The target is the bacterial RNA-binding protein KhpA: MTQTVQATLEKLVKALVEHPEEVVITPIEGDGTVVFEVQVNPEDSGKIIGKKGRTINALRTIIRSSANTGTKKVIMELVG

The starting antibody Fv, with its heavy (HC) and light (LC) chains each numbered sequentially: VH: QVQLQQWGAGLLKPSETLSLTCAVYGGSSTKYKISWIRQPPGKGLEWIGEIYTYGFAYYNPSLKSRVTMSVDTSKNQFSLKVSSVTAADTAVYFCARISSLPEPSFVWGKGTTVTVSS VL: QSVLTQPPSASGTPGQRVSISCSGSSSNIGGTDVWWYQQLPGTAPKLLIFYNDLRPSGVPDRFSGSKSGTSASLAISGLRSEDEADYYCAAFDLDSGGWVFGTGTKVTVL

Predicted structure:
Amino acid sequence: MTQTVQATLEKLVKALVEHPEEVVITPIEGDGTVVFEVQVNPEDSGKIIGKKGRTINALRTIIRSSANTGTKKVIMELVG
Amino acid sequence: QVQLQQWGAGLLKPSETLSLTCAVYGGSSTKYKISWIRQPPGKGLEWIGEIYTYGFAYYNPSLKSRVTMSVDTSKNQFSLKVSSVTAADTAVYFCARISSLPEPSFVWGKGTTVTVSS
Amino acid sequence: QSVLTQPPSASGTPGQRVSISCSGSSSNIGGTDVWWYQQLPGTAPKLLIFYNDLRPSGVPDRFSGSKSGTSASLAISGLRSEDEADYYCAAFDLDSGGWVFGTGTKVTVL
């Protein structure tokens, strides 16, 4: 489940950025949650966030929907 | 443990530029973000913006024309500048590291009181 | 400007349950996630709840969050004198492109 959601997120993020080779996604598993830490080239941060934050929030929605587990909450965070 | 220390000018005249600094100590992560939030006397909280360690900043659109954030990565120091201040900018200014990544960090600075004379 | 609406005050006796509502819109609470902060007198805010219902390490489980539609609620069960504080909700607003805070609720322990 975590690996499938990670692969989906990776494909989406790589499709949005100018430097897909610099995309790194790291899962951090906790009690009741998994947090996907997303690293991108600094020039691509705005492409992930999007106008008024709409892109990053859409990504969060898609990832929640694809995670369909009932046991863990999935969180995506863009990091610097 | 992560700790935040804040400093900067506390008393300003109208039209001056507010300049505040927030230094981050401790923690193992070199990649994170700092948020700036202010609270006028007796009022609620207002988000000013956030800045990542690599320099990307995202601002409250209503303040963006007057606000600049920056980071000195060699010192782990984050700066906030607000130009053309008025009495409406009188507030306590907080910096905060609010993230569940890569280590949980829900730490606020103690705040810096800024007063703009009328 | 968008703001999240909270009751200005709430009160209870020790051991009781207090709930604080937070009312917003489809562009904020309905479309994003709700965060809750506690601010003790004379101090900086402290995170209590993030992503609607998650507690950070060190926050007791007597604090709980929920959301339905465009509204959210913070509940404090087993009320204690140290819970006397101001409480603020917050959410990102997709129309303005920024974080918005609630108007604040002062909780008094009687």
């Amino acid at each position: 489940m975590t690996q499938t959601v990670q692969a989906t997120l990776e494909k989406l993020v790589k499709a949005l950025v100018e430097h897909p080779e610099e995309v790194v996604i790291t899962p951090i598993e906790g009690d009741g949650t998994v947090v996907f830490e997303v690293q991108v080239n600094p020039e691509d941060s705005g492409k992930i966030i999007g106008k008024k934050g709409r892109t990053i929030n859409a990504l969060r929605t898609i990832i929640r929907s694809s995670a369909n587990t009932g046991t863990k909450k999935v969180i995506m965070e863009l990091v610097g | 443990q992560v700790q935040l220390q804040q400093w900067g000018a506390g008393l300003l005249k109208p039209s001056e530029t507010l300049s505040l600094t927030c230094a981050v100590y401790g923690g193992s992560s070199t990649k994170y973000k700092i948020s700036w939030i202010r609270q006028p006397p007796g009022k609620g909280l207002e988000w000013i913006g956030e800045i990542y360690t690599y320099g990307f900043a995202y601002y409250n659109p209503s303040l963006k024309s007057r606000v600049t954030m920056s980071v000195d990565t060699s010192k782990n120091q984050f700066s906030l500048k607000v130009s053309s201040v008025t009495a409406a900018d009188t507030a306590v200014y907080f910096c905060a590291r609010i993230s569940s990544l890569p280590e949980p960090s829900f730490v606020w600075g103690k705040g810096t009181t800024v007063t703009v004379s009328s | 400007q968008s703001v999240l609406t909270q009751p200005p005050s709430a009160s209870g006796t020790p051991g009781q349950r207090v709930s604080i509502s937070c009312s917003g819109s489809s562009s904020n609470i309905g479309g994003t996630d709700v965060w809750w902060y506690q601010q003790l007198p004379g101090t900086a805010p402290k995170l209590l709840i993030f992503y609607n219902d998650l507690r950070p390490s060190g926050v007791p489980d007597r604090f709980s969050g929920s959301k339905s539609g465009t509204s959210a609620s913070l509940a404090i069960s087993g009320l204690r004198s140290e819970d006397e504080a101001d409480y603020y909700c917050a959410a990102f607003d997709l129309d303005s492109g920024g974080w918005v805070f609630g108007t604040g609720t002062k909780v008094t322990v009687l």

All structures and binding effects described here are computed predictions, not measurements.

## Design 1: LC 33

The edit D to G at LC position 33 is predicted to be strongly deleterious. LC D33 forms a salt bridge with target R64, and without it the antibody cannot be placed reliably on the target. Glycine offers no side chain, so the lost charge pair is a likely cause.

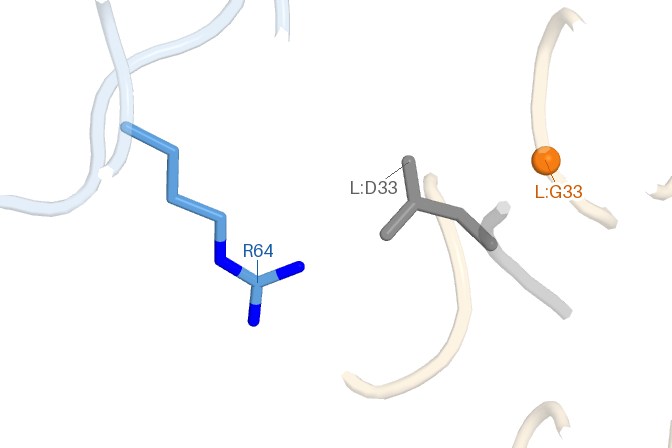
D to G at LC position 33 near target R64, with the old side chain in gray, the new in orange and target residues in blue. Here and below, any dashes link polar atoms that lie close in one sampled model; the discussion ignores those that don't recur across predictions.

## Design 2: LC 32 and 94

With T to V at LC position 32 and L to W at LC position 94, predicted affinity decreases sharply. LC T32 only grazes target N57, while LC L94 lies against target R54 and N57 and makes a backbone hydrogen bond to R54. No dependable binding mode emerges. Tryptophan may be too bulky here, but neither edit is tested alone.

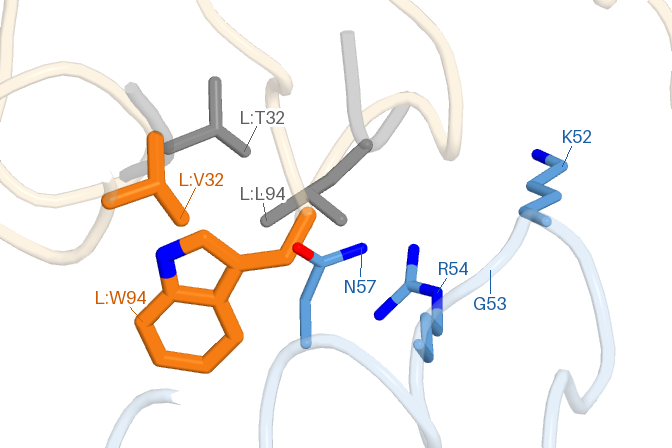
L to W at LC position 94 and T to V at LC position 32, near target R54 and N57.

## Design 3: LC 97

Changing G to Y at LC position 97 gives a design far inferior to the start by the score. LC G97 makes marginal contact with target K52, and the edited complex is too uncertain to interpret. The loop may need glycine's small size or flexibility.

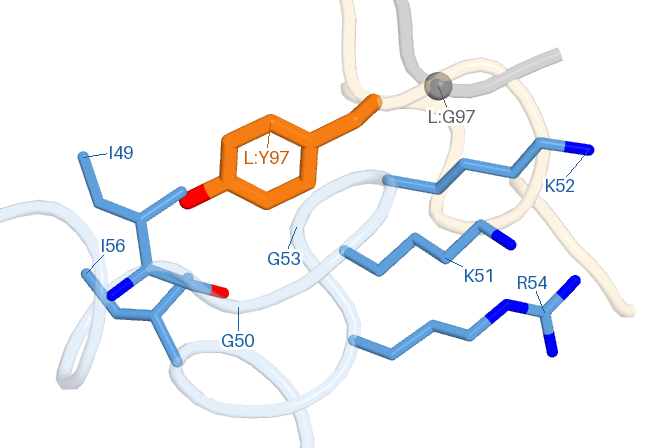
G to Y at LC position 97, overlaid on the earlier pose near target G50, K51, K52 and G53.

## Design 4: LC 92

The edit F to W at LC position 92 is predicted to be beneficial. Both rings rest on target K52 and G53, but tryptophan adds a hydrogen bond to the K52 backbone, plausibly through the ring NH that phenylalanine lacks. Elsewhere, HC Y52 meets target I49, HC Y58 hydrogen-bonds to the target G50 backbone, and LC Y51 to target R60. This becomes the best design so far.

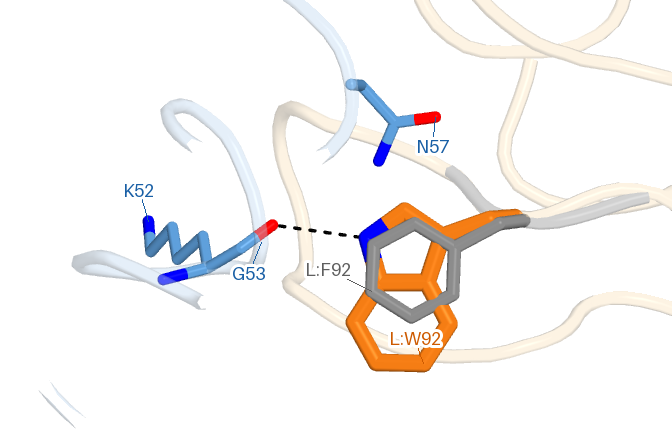
F to W at LC position 92, beside target K52, G53 and N57.

## Design 5: HC 54 and 100

Combining Y to R at HC position 54 with S to E at HC position 100 decreases predicted affinity relative to design 4. HC R54 keeps the tyrosine's contacts with target P42 and G80 but loses its packing and hydrogen bond with S45. HC E100 gives up serine's hydrogen bond to target E77, perhaps because the two acids repel. Either loss could matter.

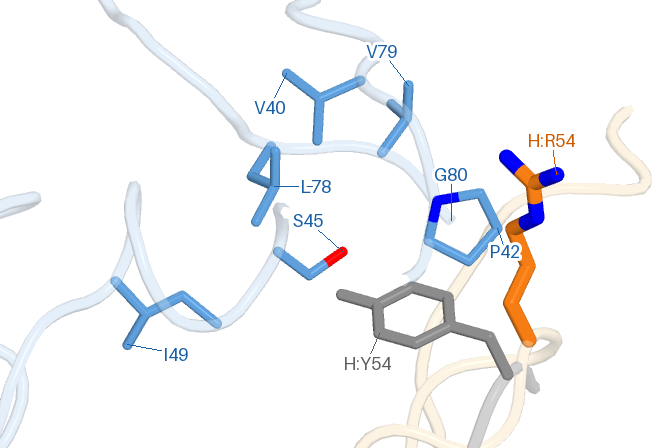
Y to R at HC position 54, near target P42, S45 and G80.

## Design 6: HC 100 and LC 94

Together, S to Y at HC position 100 and L to Y at LC position 94 are predicted to be highly deleterious. The serine bonds to target E77 and the leucine fits against target R54 and N57, but the new contacts cannot be modelled with confidence. As in design 2, a ring at LC 94 may fit poorly, though its effect is not isolated.

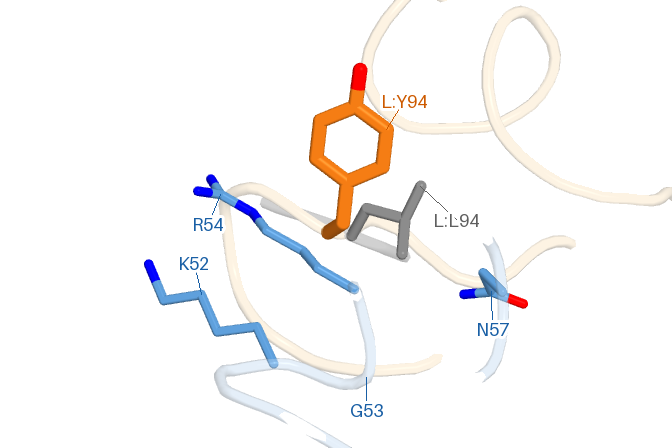
L to Y at LC position 94, beside target R54 and N57.

## Design 7: HC 58

With Y to I at HC position 58, the design is superior to design 4 by the score. Isoleucine retains contact with target I49 but drops the hydrogen bond to the G50 backbone, and HC K31 loses contact with target G80. An aliphatic side chain may suit the nonpolar I49 better, although the contacts alone do not explain the gain. The edit is carried forward.

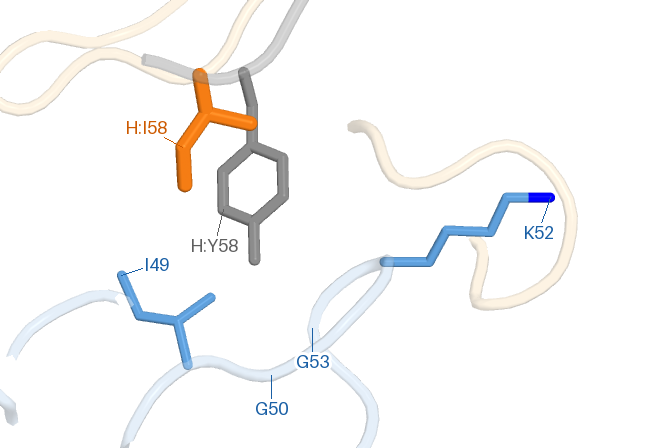
Y to I at HC position 58, next to target I49 and G50.

## Design 8: LC 33 and 93

After D to W at LC position 33 and D to Y at LC position 93, predicted affinity decreases steeply from design 7. LC D33 pairs with target R64, whereas LC D93 only brushes target K52. No reliable complex is obtained, possibly because bulky neutral rings replace two acids facing basic residues.

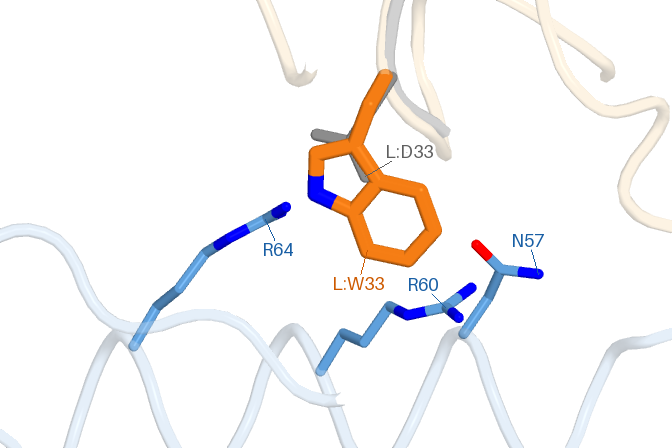
D to W at LC position 33, overlaid on the earlier pose near target N57, R60 and R64.

## Design 9: LC 92

The edit W to Q at LC position 92 makes the design markedly inferior by the score. It removes the ring that covers target K52 and G53 and bonds to the K52 backbone, and the antibody's placement becomes uncertain. Glutamine can also donate a hydrogen bond, so the aromatic surface shared by phenylalanine and tryptophan appears to be the main requirement.

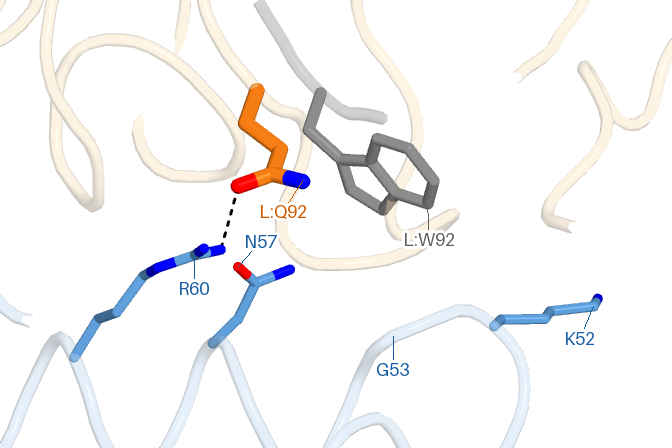
W to Q at LC position 92, near target K52 and G53.

## Design 10: HC 56 and LC 51

Pairing F to T at HC position 56 with Y to W at LC position 51 is predicted to be strongly deleterious. HC F56 covers target G46 and I49, whereas threonine scarcely reaches S45 and I49. LC W51 contacts target R60 and I75 but lacks the tyrosine's packing and hydrogen bond with E77. Both the lost nonpolar surface and the missing hydroxyl may contribute.

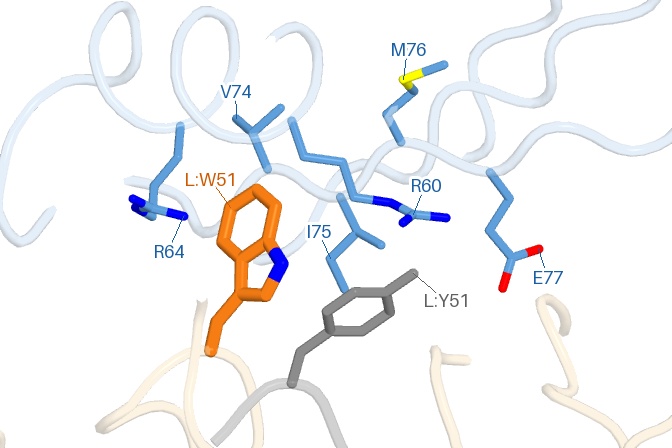
Y to W at LC position 51, among target R60, I75 and E77.

## Design 11: LC 97

When G to Y at LC position 97 is applied to design 7, predicted affinity decreases greatly. Tyrosine makes fuller contact with target K52 than glycine does, but LC Y51, L54 and W92 lose their packing against target E77, T33 and G53, respectively. One added contact seems to come at the cost of shifting the wider LC interface.

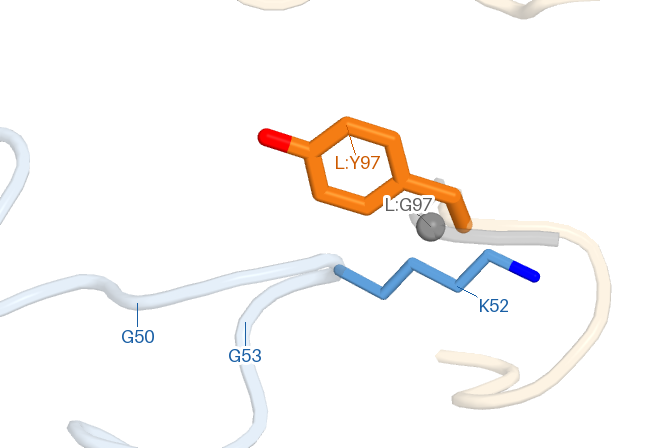
G to Y at LC position 97, beside target G50, K52 and G53.

## Design 12: HC 54 and 100

With Y to N at HC position 54 and S to F at HC position 100, predicted affinity increases. HC N54 preserves the contacts with target P42 and G80 and the hydrogen bond to S45, and adds a backbone-to-backbone hydrogen bond with G80. HC F100 settles against target V35 and E77, which serine hardly reaches in design 7. HC K31 and Y52 also gain contact with target G80, and HC F56 with target S45. Neither edit can be credited separately, and both join the best design so far.

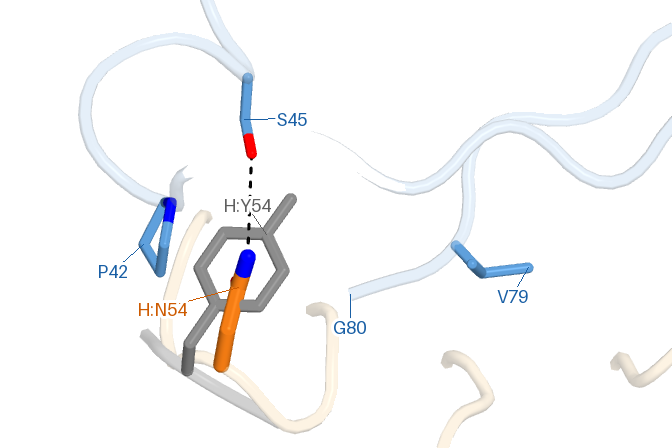
Y to N at HC position 54, near target P42, S45, V79 and G80.

## Design 13: LC 96

The edit S to V at LC position 96 is predicted to be neutral. Both residues only skim target K52, which suggests a tolerant edge position. The backbone bond between HC N54 and target G80 disappears at no evident cost. Design 12 is retained.

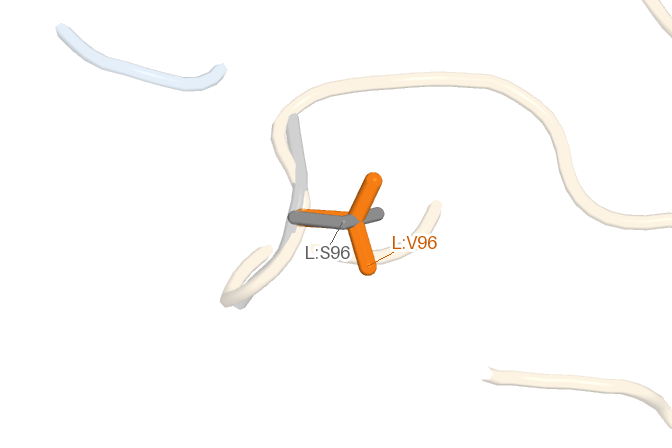
S to V at LC position 96, with no target residue close enough to show.

## Design 14: HC 56 and 100

Changing F to Y at both HC positions 56 and 100 leaves predicted affinity about the same. The rings keep their packing, HC 56 against target S45, G46 and I49, and HC 100 against target V35 and E77. New hydrogen bonds link HC Y100 to target E77 and the LC G31 backbone to target N57, while HC N54 loses its bond to target G80 and LC Y51 its packing with target R60. These changes may offset one another, and neither edit is kept.

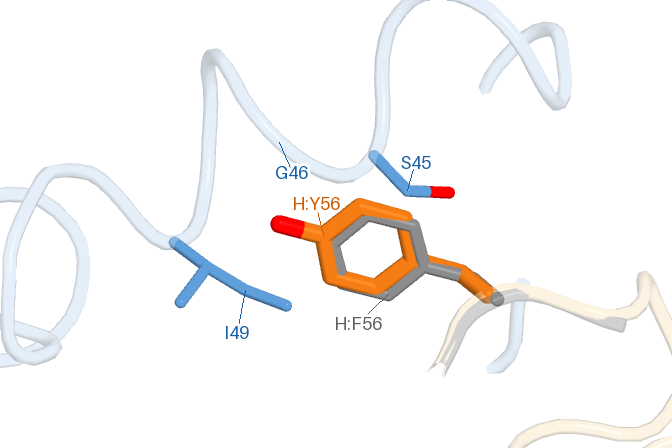
F to Y at HC position 56, against target S45, G46 and I49.

## Design 15: HC 56

With F to S at HC position 56, the design is inferior to design 12 by the score. Serine hydrogen-bonds to target S45 but gives up the ring's coverage of S45, G46 and I49. The HC N54 and LC Y51 contacts lost in design 14 are lost again. Since that design is neutral, the missing ring is the likelier cause.

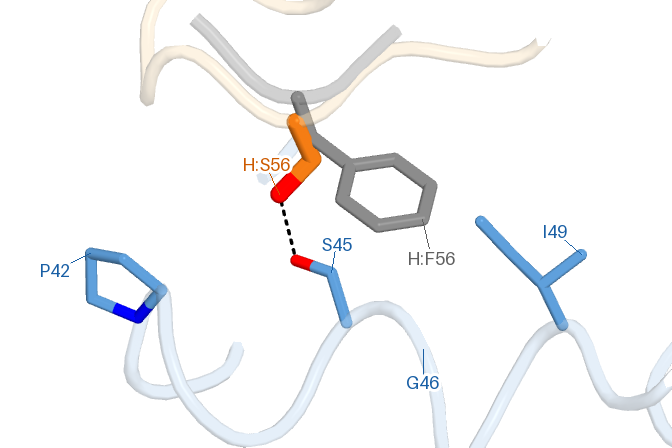
F to S at HC position 56, near target P42, S45, G46 and I49.

## Design 16: HC 101 and LC 96

Together, L to S at HC position 101 and S to V at LC position 96 are predicted to be beneficial. HC L101 lies against target I28 and E37; serine keeps the I28 contact and hydrogen-bonds to E37, probably suiting that acid better than a nonpolar group does. LC V96 remains at the fringe of target K52 and is neutral alone in design 13, which points to HC S101 as the main contributor. Both edits are carried forward.

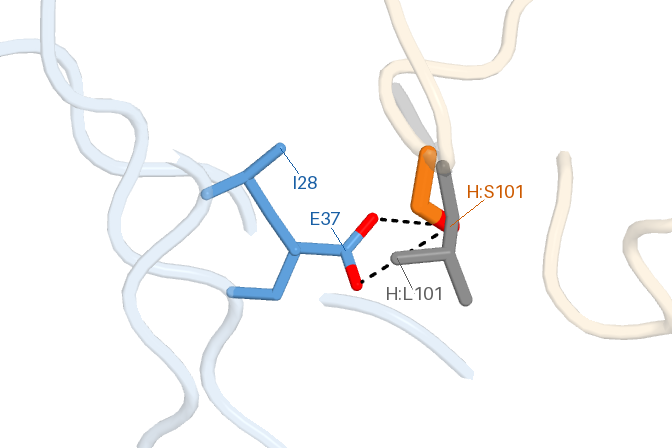
L to S at HC position 101, beside target I28 and E37.

## Design 17: HC 101 and LC 33

After S to Y at HC position 101 and D to I at LC position 33, predicted affinity decreases sharply from design 16. HC Y101 still touches target I28 but loses the hydrogen bond to E37. LC I33 replaces the salt bridge to target R64 with packing against R60 and R64. In addition, HC K33 approaches the like-charged target R60, and LC Y51 loses a backbone hydrogen bond to target K73. Poorer polar pairing is a plausible cause, though the edits are not separated.

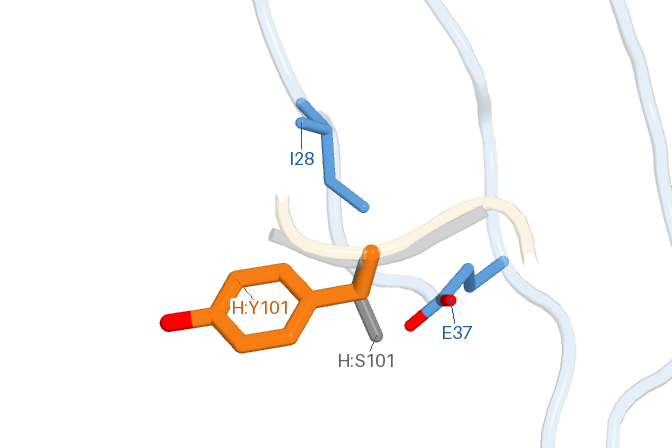
S to Y at HC position 101, next to target I28 and E37.

## Design 18: HC 56

The single edit F to Y at HC position 56 is about level with design 16 by the score. Either ring covers target S45, G46 and I49, so the hydroxyl appears to add little. HC Y52 gains contact with target I49, while HC S101 loses contact with target I28. The edit is not kept.

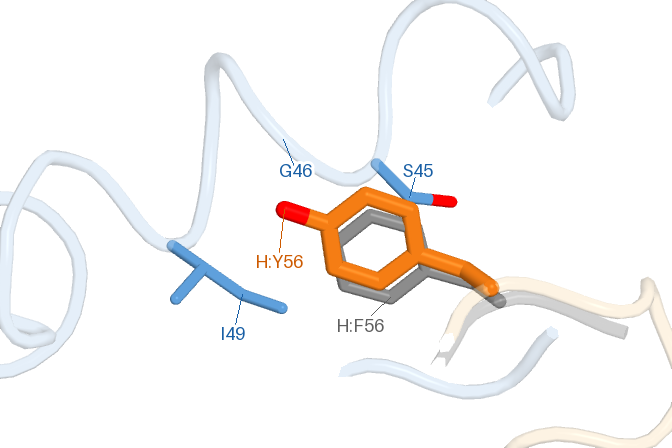
F to Y at HC position 56, beside target S45, G46 and I49.

## What the predictions favor

Design 16 is the best overall and is far superior to the start by the score. It carries HC N54, I58, F100 and S101, together with LC W92 and V96.

Its sequence is: VH: QVQLQQWGAGLLKPSETLSLTCAVYGGSSTKYKISWIRQPPGKGLEWIGEIYTNGFAIYNPSLKSRVTMSVDTSKNQFSLKVSSVTAADTAVYFCARISFSPEPSFVWGKGTTVTVSS VL: QSVLTQPPSASGTPGQRVSISCSGSSSNIGGTDVWWYQQLPGTAPKLLIFYNDLRPSGVPDRFSGSKSGTSASLAISGLRSEDEADYYCAAWDLDVGGWVFGTGTKVTVL

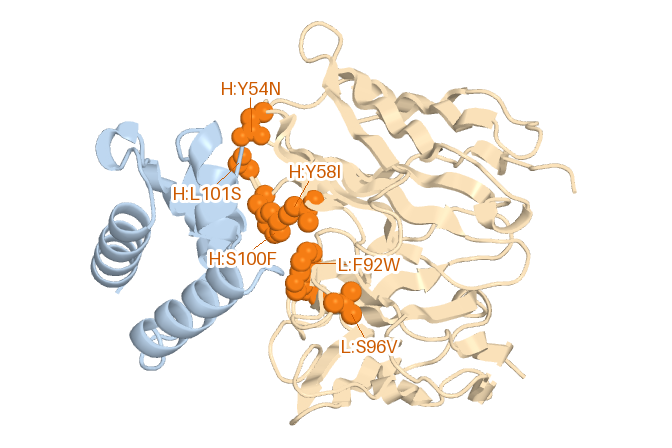
The whole final complex, with the target in pale blue, the antibody in pale orange and side chains that differ from the start as orange spheres.

On the LC, the predictions favor acids facing the target's basic residues: LC D33, D53 and D95 pair with target R64, K73 and R54, respectively. Of these only LC D33 is edited, and every design that replaces it is far inferior by the score. LC 92 calls for an aromatic ring over target K52 and G53, preferably tryptophan with its hydrogen-bond donor. LC Y51, bonded to target E77, and LC L94, against target R54 and N57, also seem worth keeping, although that evidence comes from paired edits.

On the HC, the predictions favor phenylalanine or tyrosine at position 56 and isoleucine at 58 around target I49, with HC K31 and Y52 lying against target V79 and G80. Serine at HC 101 appears to suit target E37. Asparagine at HC 54, bonded to target S45, and an aromatic ring at HC 100, over target V35 and E77, are supported as a pair.

The predictions argue against removing the acid at LC 33, trading the rings at LC 92 or HC 56 for smaller polar groups, and placing a large ring at LC 97 or, less certainly, LC 94. They do not reward an extra hydrogen bond or contact that comes at the expense of the main aromatic packing or charge pairs.